# Design review: a nanobody against a Deinococcus DUF7007 protein

The target is a DUF7007 domain-containing protein from Deinococcus, possibly just one domain of it.

Target sequence: MGPDREELAPLPPQEVSPWGVVTFQEEVMPGVIFVETGSHGGYHLSPAVNERIPAPVRRANGYYEQDIEAALCAYFVPFPGANPTDVQVVLETQFPEIYAGIMRGDFKN

Starting nanobody: EVQLVESGGGVVQPGGSLRLSCAASGFKISNVNMYWYRQAAGIERELIASISSDGSIKYADSVKGRFTISRDNSENTMYLQMNSLRAEDTGLYYCVKLEIIRSRRGRFGYDVHWGQGTLVTVSS

The two are predicted to dock like this:
Amino acid sequence: MGPDREELAPLPPQEVSPWGVVTFQEEVMPGVIFVETGSHGGYHLSPAVNERIPAPVRRANGYYEQDIEAALCAYFVPFPGANPTDVQVVLETQFPEIYAGIMRGDFKN
Amino acid sequence: EVQLVESGGGVVQPGGSLRLSCAASGFKISNVNMYWYRQAAGIERELIASISSDGSIKYADSVKGRFTISRDNSENTMYLQMNSLRAEDTGLYYCVKLEIIRSRRGRFGYDVHWGQGTLVTVSS
């Protein structure tokens, strides 16, 4: 539990994101932080949580933008308030190749 | 309140045509992505046609060349013209609205609504 507990600890506050300077951030579950900038936002996953996302889908820096990429995060690492039926429609319509792989069982974790 | 009401289903012989309608209320169909899904008994639902807010259209391979999606923004209604119908086209046809809305402080931001469906039966 010791080293694994450290890897699951909340991320420290970040001043900068891929979308610019962070103006607001809030942990929505352990290792998943909602991040806002002046113009955009998304989710930042700790390294340990990010590894739960299959490598072909995973963003190396752990950032998933709020509009479309958030569905990838919410499917593989569900958090409270994410409606799984809605997430699946978004994946099917916006990421049809990934969705097809999910339905074939390519990404079972 | 968002509502989607499908109509135009019925019984038709193979090779026949039907035109489905999806009357929308509570939002403007021109502002969102709209989809047709279908589901036959005992089978997973199938996304068959889409029209995006910008007017971009896509079809599943199973219906390309036979089905045409369209919309009338003034009547707030989406259509599916189905020609050259086959027995395998039998099923419940649903219209679906997807709107991507900005997350509010860690809240998930998708708005998906389904109609109740209209039955299409293609039988010889």

The site combines a helical stretch from T85 to Q94, strands carrying E26, F34, E36 and Y43, and loops around S39, Q66 and F79. Numbering is sequential along each chain and follows no antibody scheme.

The starting binder, a 124-residue VHH, meets target E92, T93 and Q94 through CDR1 and framework residues, while its CDR3 stretches from that helix to the strands. All structures and binding outcomes here are a model's predictions, presumably reasonable but unmeasured. Each round makes one replacement in the working design, meaning the best so far.

## 1. Y110L

With Y110L in CDR3, the binder is predicted to grip the target far less well, and the starting design stays. The tyrosine hydrogen-bonds to the backbone of target D67, I68 and A71 and rests against D67, A71 and V90. Leucine has neither its reach nor its hydroxyl, which may be why the variant cannot be placed reliably.

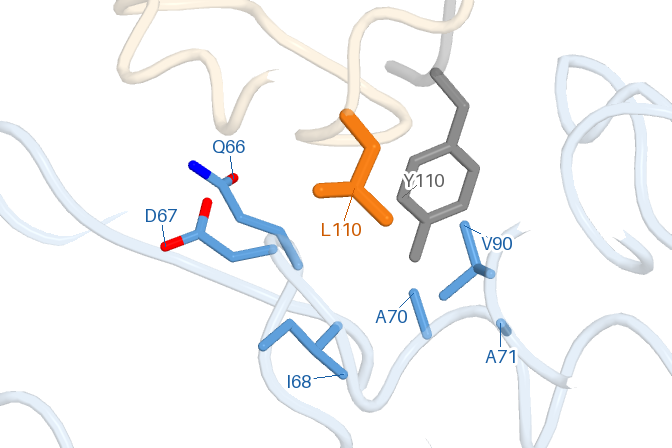
Y110L beside target Q66, D67, I68, A71 and V90, with the old side chain gray, the new one orange and target residues blue. Dashes in these pictures mark polar contacts in a single prediction; the description keeps to bonds found in a majority of the models.

## 2. V112Y

The computed binding verdict on V112Y is much worsened, so valine stays. In CDR3, V112 lies against D86 and V89 of the target helix. A large ring may not fit there, though the variant yields no dependable pose to confirm this.

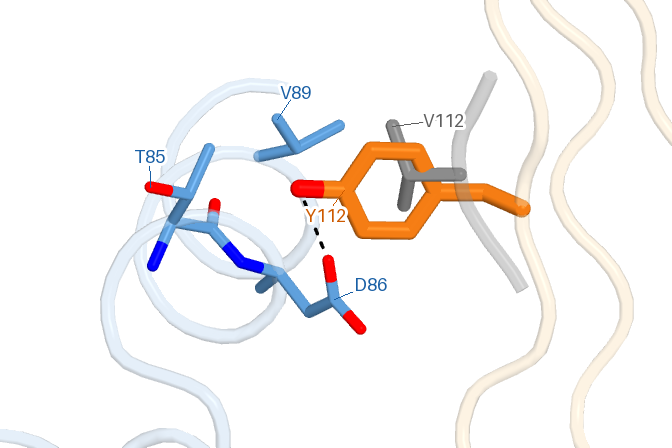
V112Y with target T85, D86 and V89.

## 3. V112Q

The V112Q replacement is predicted to destabilize binding and is dropped. Valine's packing against target D86 and V89 gives way to an uncertain binding arrangement. Flexible, polar glutamine is plausibly a poorer partner for the hydrophobic V89.

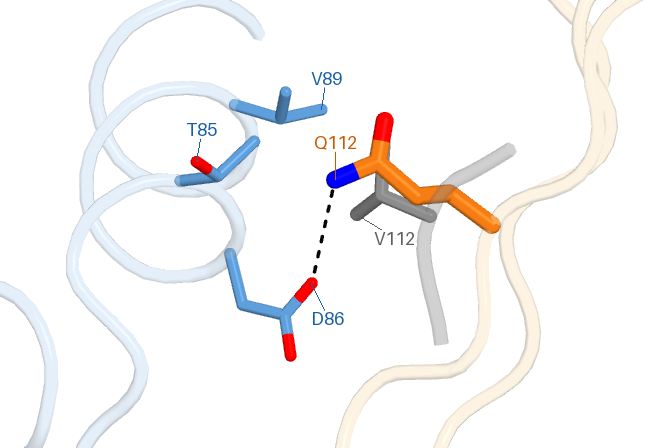
V112Q beside target T85, D86 and V89.

## 4. V112H

V112H is modelled as strongly unfavorable for binding and is not kept. The complex becomes too uncertain to show what replaces valine's contacts with target D86 and V89. Histidine adds both bulk and polarity, and either could be responsible.

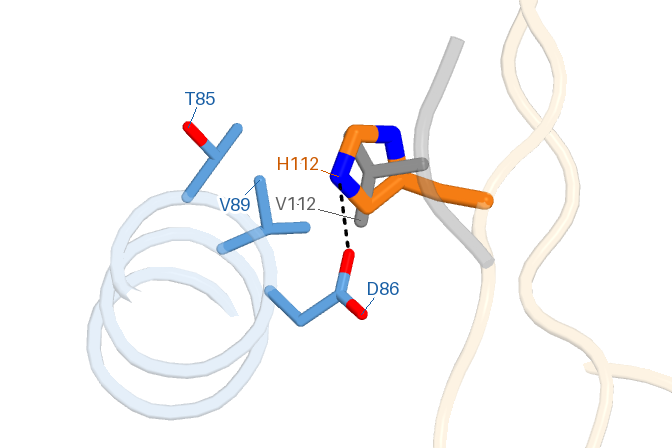
V112H near target T85, D86 and V89.

## 5. N33T

Introducing N33T leaves predicted affinity about the same, and the working design retains asparagine. This CDR1 residue only grazes target Q94, and threonine makes no lasting contact. Exchanging small polar residues at the edge of the interface appears to matter little.

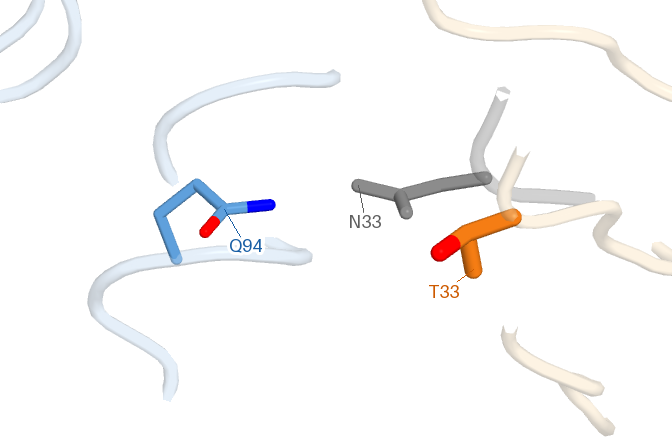
N33T with target Q94.

## 6. R105P

With R105P, the binder is predicted to grip the target far better, and the variant becomes the working design. Arginine at this CDR3 position leans on target F24, whereas proline settles against E36, S39 and H40 as the binder shifts. Binder L98 and I100 gain packing against target Q94, and binder R104 gains a backbone hydrogen bond to Q66.

The shift costs the salt bridge from binder R45 to target E92, along with the packing of binder I100 against D67 and binder F108 against A74. Proline restricts the backbone and may hold CDR3 in a shape that suits the target's loops well enough to outweigh these losses.

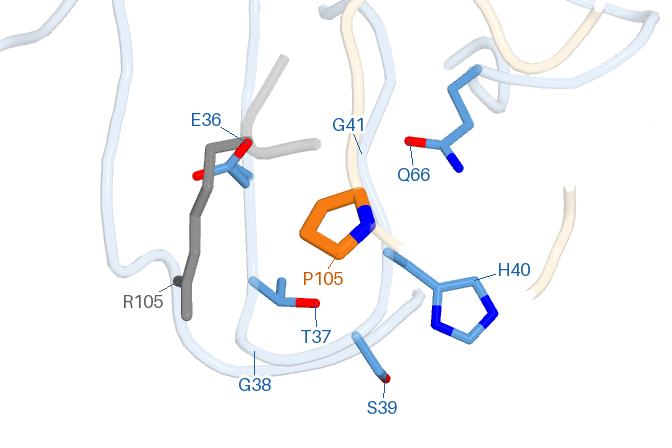
R105P, with the old binder laid onto the new pose, beside target E36 through G41 and Q66.

## 7. V112L

For V112L, the verdict is worse predicted binding, so the working design keeps R105P alone. Leucine touches target D86 and V89 just as valine does, and the contacts do not explain the loss. Valine's shorter shape, branched near the backbone, may simply fit better.

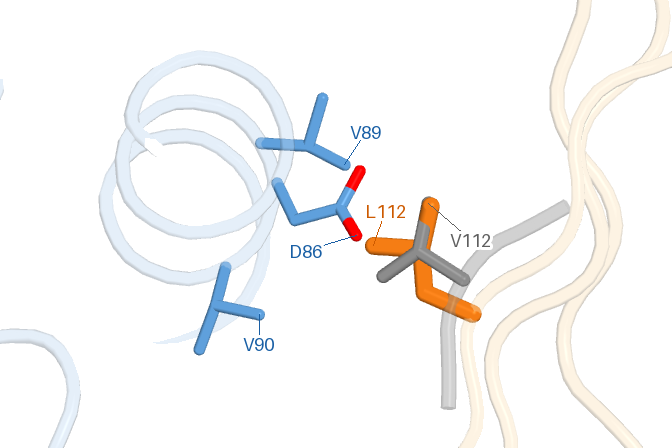
V112L with target D86, V89 and V90.

## 8. R102D

R102D is computed to be strongly destabilizing for binding and is set aside. In CDR3, R102 forms a salt bridge with target D67, while aspartate finds no stable partner. Losing that pair and bringing negative charge near D67 probably outweighs a new contact between binder F108 and target Y43.

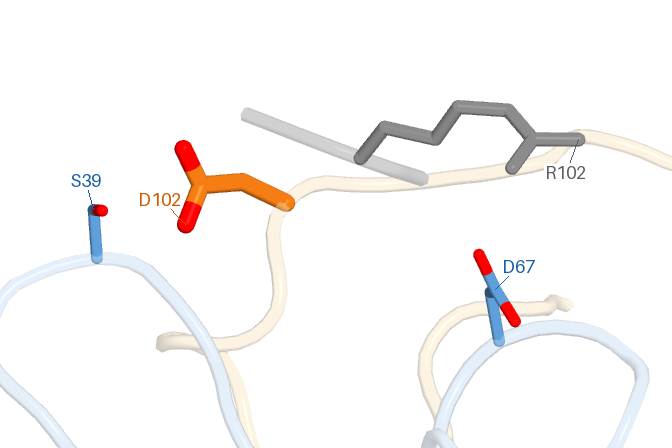
R102D near target S39 and D67.

## 9. Y35L

Y35L has essentially no effect on predicted binding and is not carried forward. The CDR1 tyrosine rests on target T93 and hydrogen-bonds to Q94, whereas leucine keeps only the T93 contact. Binder L98 also reaches T93, while binder Y37 loses its packing against target E92. The hydrogen bond seems dispensable, or is offset by the new packing.

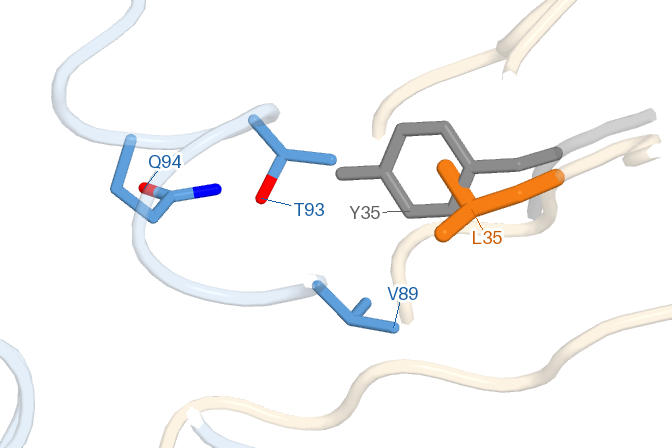
Y35L with target V89, T93 and Q94.

## 10. V96A

Introducing V96A sharply lowers predicted affinity, so valine remains. V96, at the base of CDR3, only brushes target V89, and alanine has no consistent contact.

The binder nevertheless moves. Its P105 trades target E36 for F24, its I100 trades Q94 for D67, and its R104 loses the backbone hydrogen bond to Q66. Part of the round 6 arrangement is thus undone, suggesting that valine supports the loop from beneath.

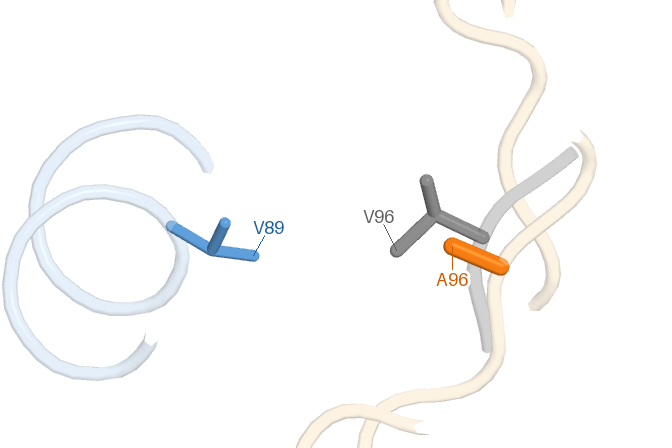
V96A beside target V89.

## 11. Y110H

With Y110H, the binder is expected to hold the target less well, and tyrosine is retained. In the working design, Y110 lies against target A71 and V90, but histidine reaches only V90. Binder I100 also loses target I68 and Q94, although binder R102 gains packing against D67. The smaller, more polar ring probably fills this space less completely.

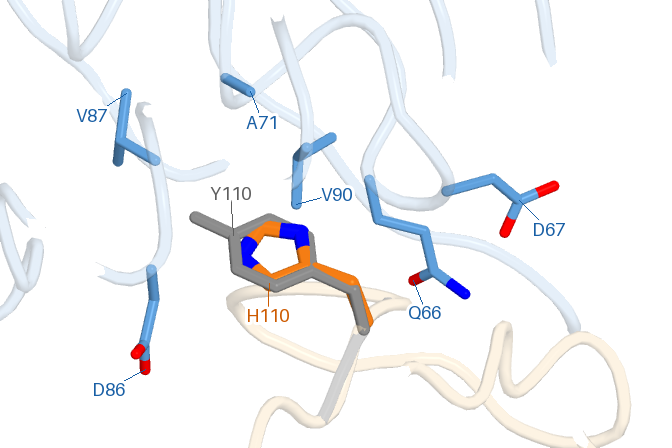
Y110H among target Q66, D67, A71 and V90.

## 12. P105N

The modelled binding verdict on P105N is greatly worsened, and proline stays. Asparagine gives up target E36, S39 and H40 for a glancing contact with E26. As the binder repositions, its L98 and I100 leave target Q94 and its R104 loses the bond to Q66. This reversal supports the idea that proline organizes the loop.

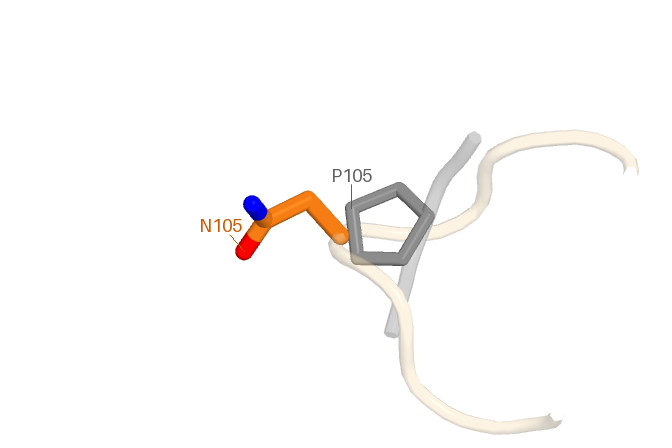
P105N, with the old binder laid onto the new pose and no target residue close enough to draw.

## 13. V112W

V112W is predicted to destabilize binding severely and is discarded. Where valine sits against target D86 and V89, tryptophan leaves no trustworthy pose. Every replacement tried here is larger than valine and fares worse, which is consistent with limited room beside the helix.

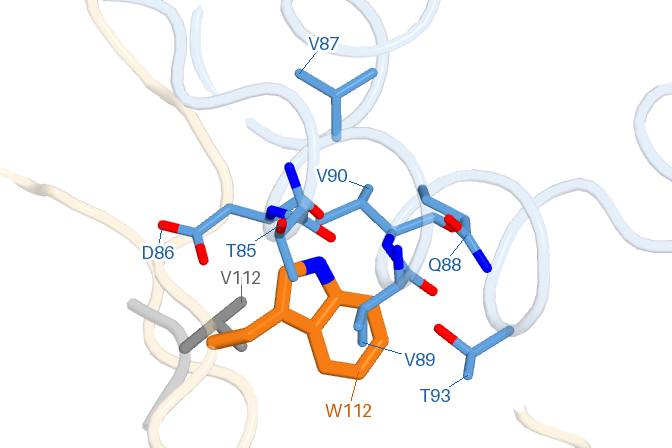
V112W, with the variant laid onto the earlier design's pose, beside target T85 through V90 and T93.

## 14. Y110V

Y110V is computed to be highly unfavorable for binding, leaving the working design unchanged. Valine keeps target V90 but touches D67 in place of A71. Binder L98 and I100 lose target Q94, and binder P105 loses S39. Taken with leucine and histidine, this suggests that the position needs tyrosine's long aromatic side chain and that hydrophobicity alone is insufficient.

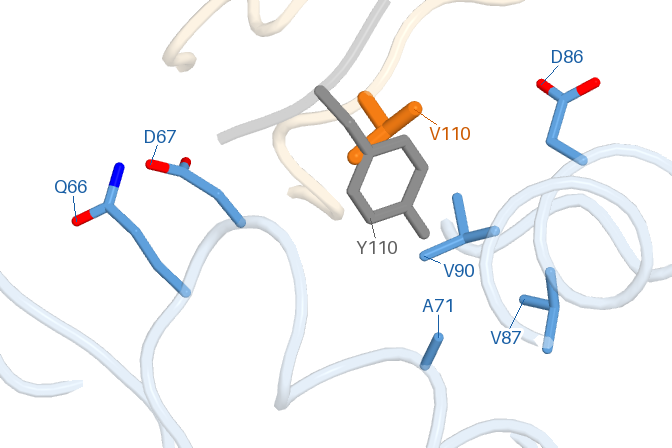
Y110V among target Q66, D67, A71 and V90.

## 15. G109H

Introducing G109H greatly reduces expected affinity, so glycine is kept. The backbone of this CDR3 glycine hydrogen-bonds to the backbone of target Q66, which histidine scarcely reaches. Neighboring binder F108 leaves target G81 and A82 and picks up V87. Glycine probably permits a close approach or a backbone turn that histidine obstructs.

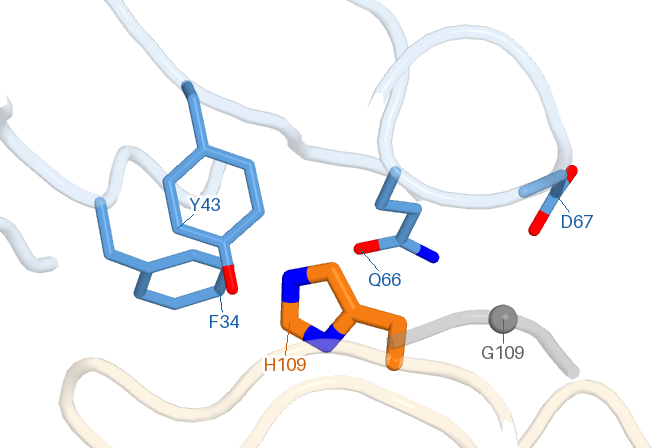
G109H with target F34, Y43, Q66 and D67.

## 16. G106R

With G106R, the binder is predicted to grip the target better, and the replacement joins R105P in the working design. Both residues make a backbone hydrogen bond to target Q66. Elsewhere in CDR3, R102 gains packing against target D67 and F108 loses A70. The arginine side chain has no evident partner, so the contacts leave the gain largely unexplained, though attraction to this acidic target may contribute.

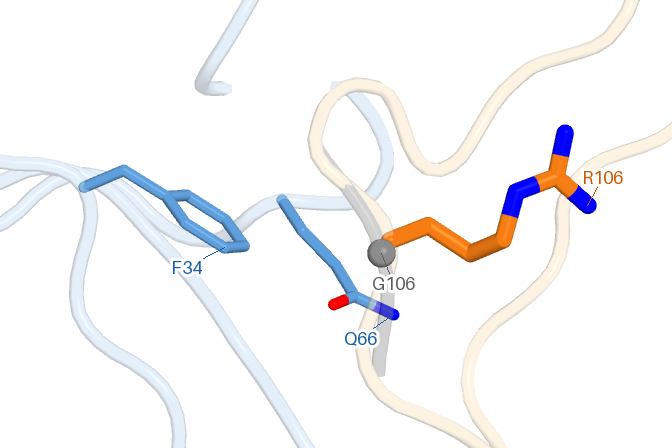
G106R beside target F34 and Q66.

## 17. R107G

For R107G, the verdict is far weaker predicted binding, and arginine stays. In CDR3, R107 forms a salt bridge with target E26, lies against F34 and makes a backbone hydrogen bond to Y43. Glycine offers only a backbone hydrogen bond to Q66.

Binder R106 and F108 find new packing, but I100, R102 and P105 each lose some. Removing the charge and the long side chain probably both releases an anchor and loosens the loop.

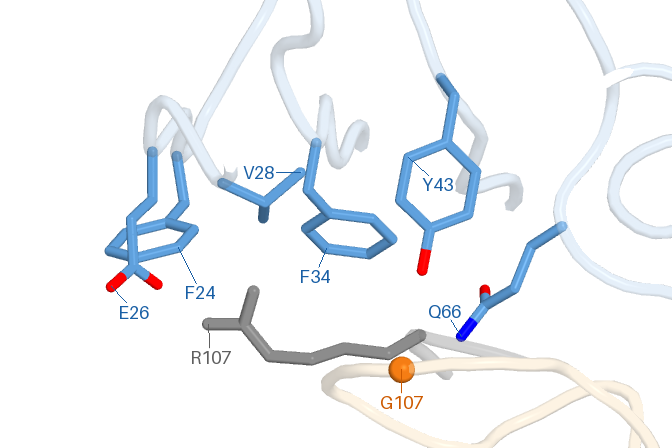
R107G among target F24, E26, F34, Y43 and Q66.

## The final design and what the target wants

The best design carries R105P and G106R. It is predicted to bind far better than the start, with a confidently modelled interface.

Final sequence: EVQLVESGGGVVQPGGSLRLSCAASGFKISNVNMYWYRQAAGIERELIASISSDGSIKYADSVKGRFTISRDNSENTMYLQMNSLRAEDTGLYYCVKLEIIRSRPRRFGYDVHWGQGTLVTVSS

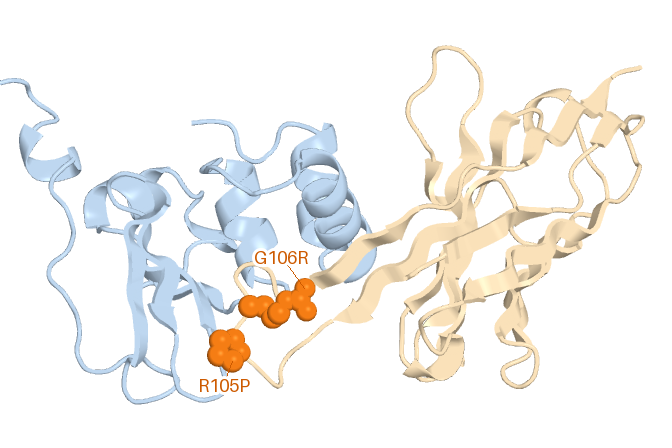
The whole final complex, with the target pale blue, the binder pale orange and the R105P and G106R side chains as orange spheres.

The predictions favor an interface carried by a well-shaped CDR3. On the binder, that means proline at 105 against target E36, S39 and H40, glycine at 109 for backbone pairing with Q66, and valine at 96 as a likely support. They also favor arginines at 102 and 107, facing target D67 and E26, and arginine over glycine at 106 for less clear reasons.

Along the target's helices, the preferred binder residues are tyrosine at 110, spanning A71 and V90, and compact valine at 112, against D86 and V89. CDR1 appears more tolerant, accepting N33T or Y35L without benefit. The predictions argue against enlarging binder residue 112, shrinking 96 or 110, adding bulk at 109, giving up the proline at 105, or removing either salt-bridging arginine.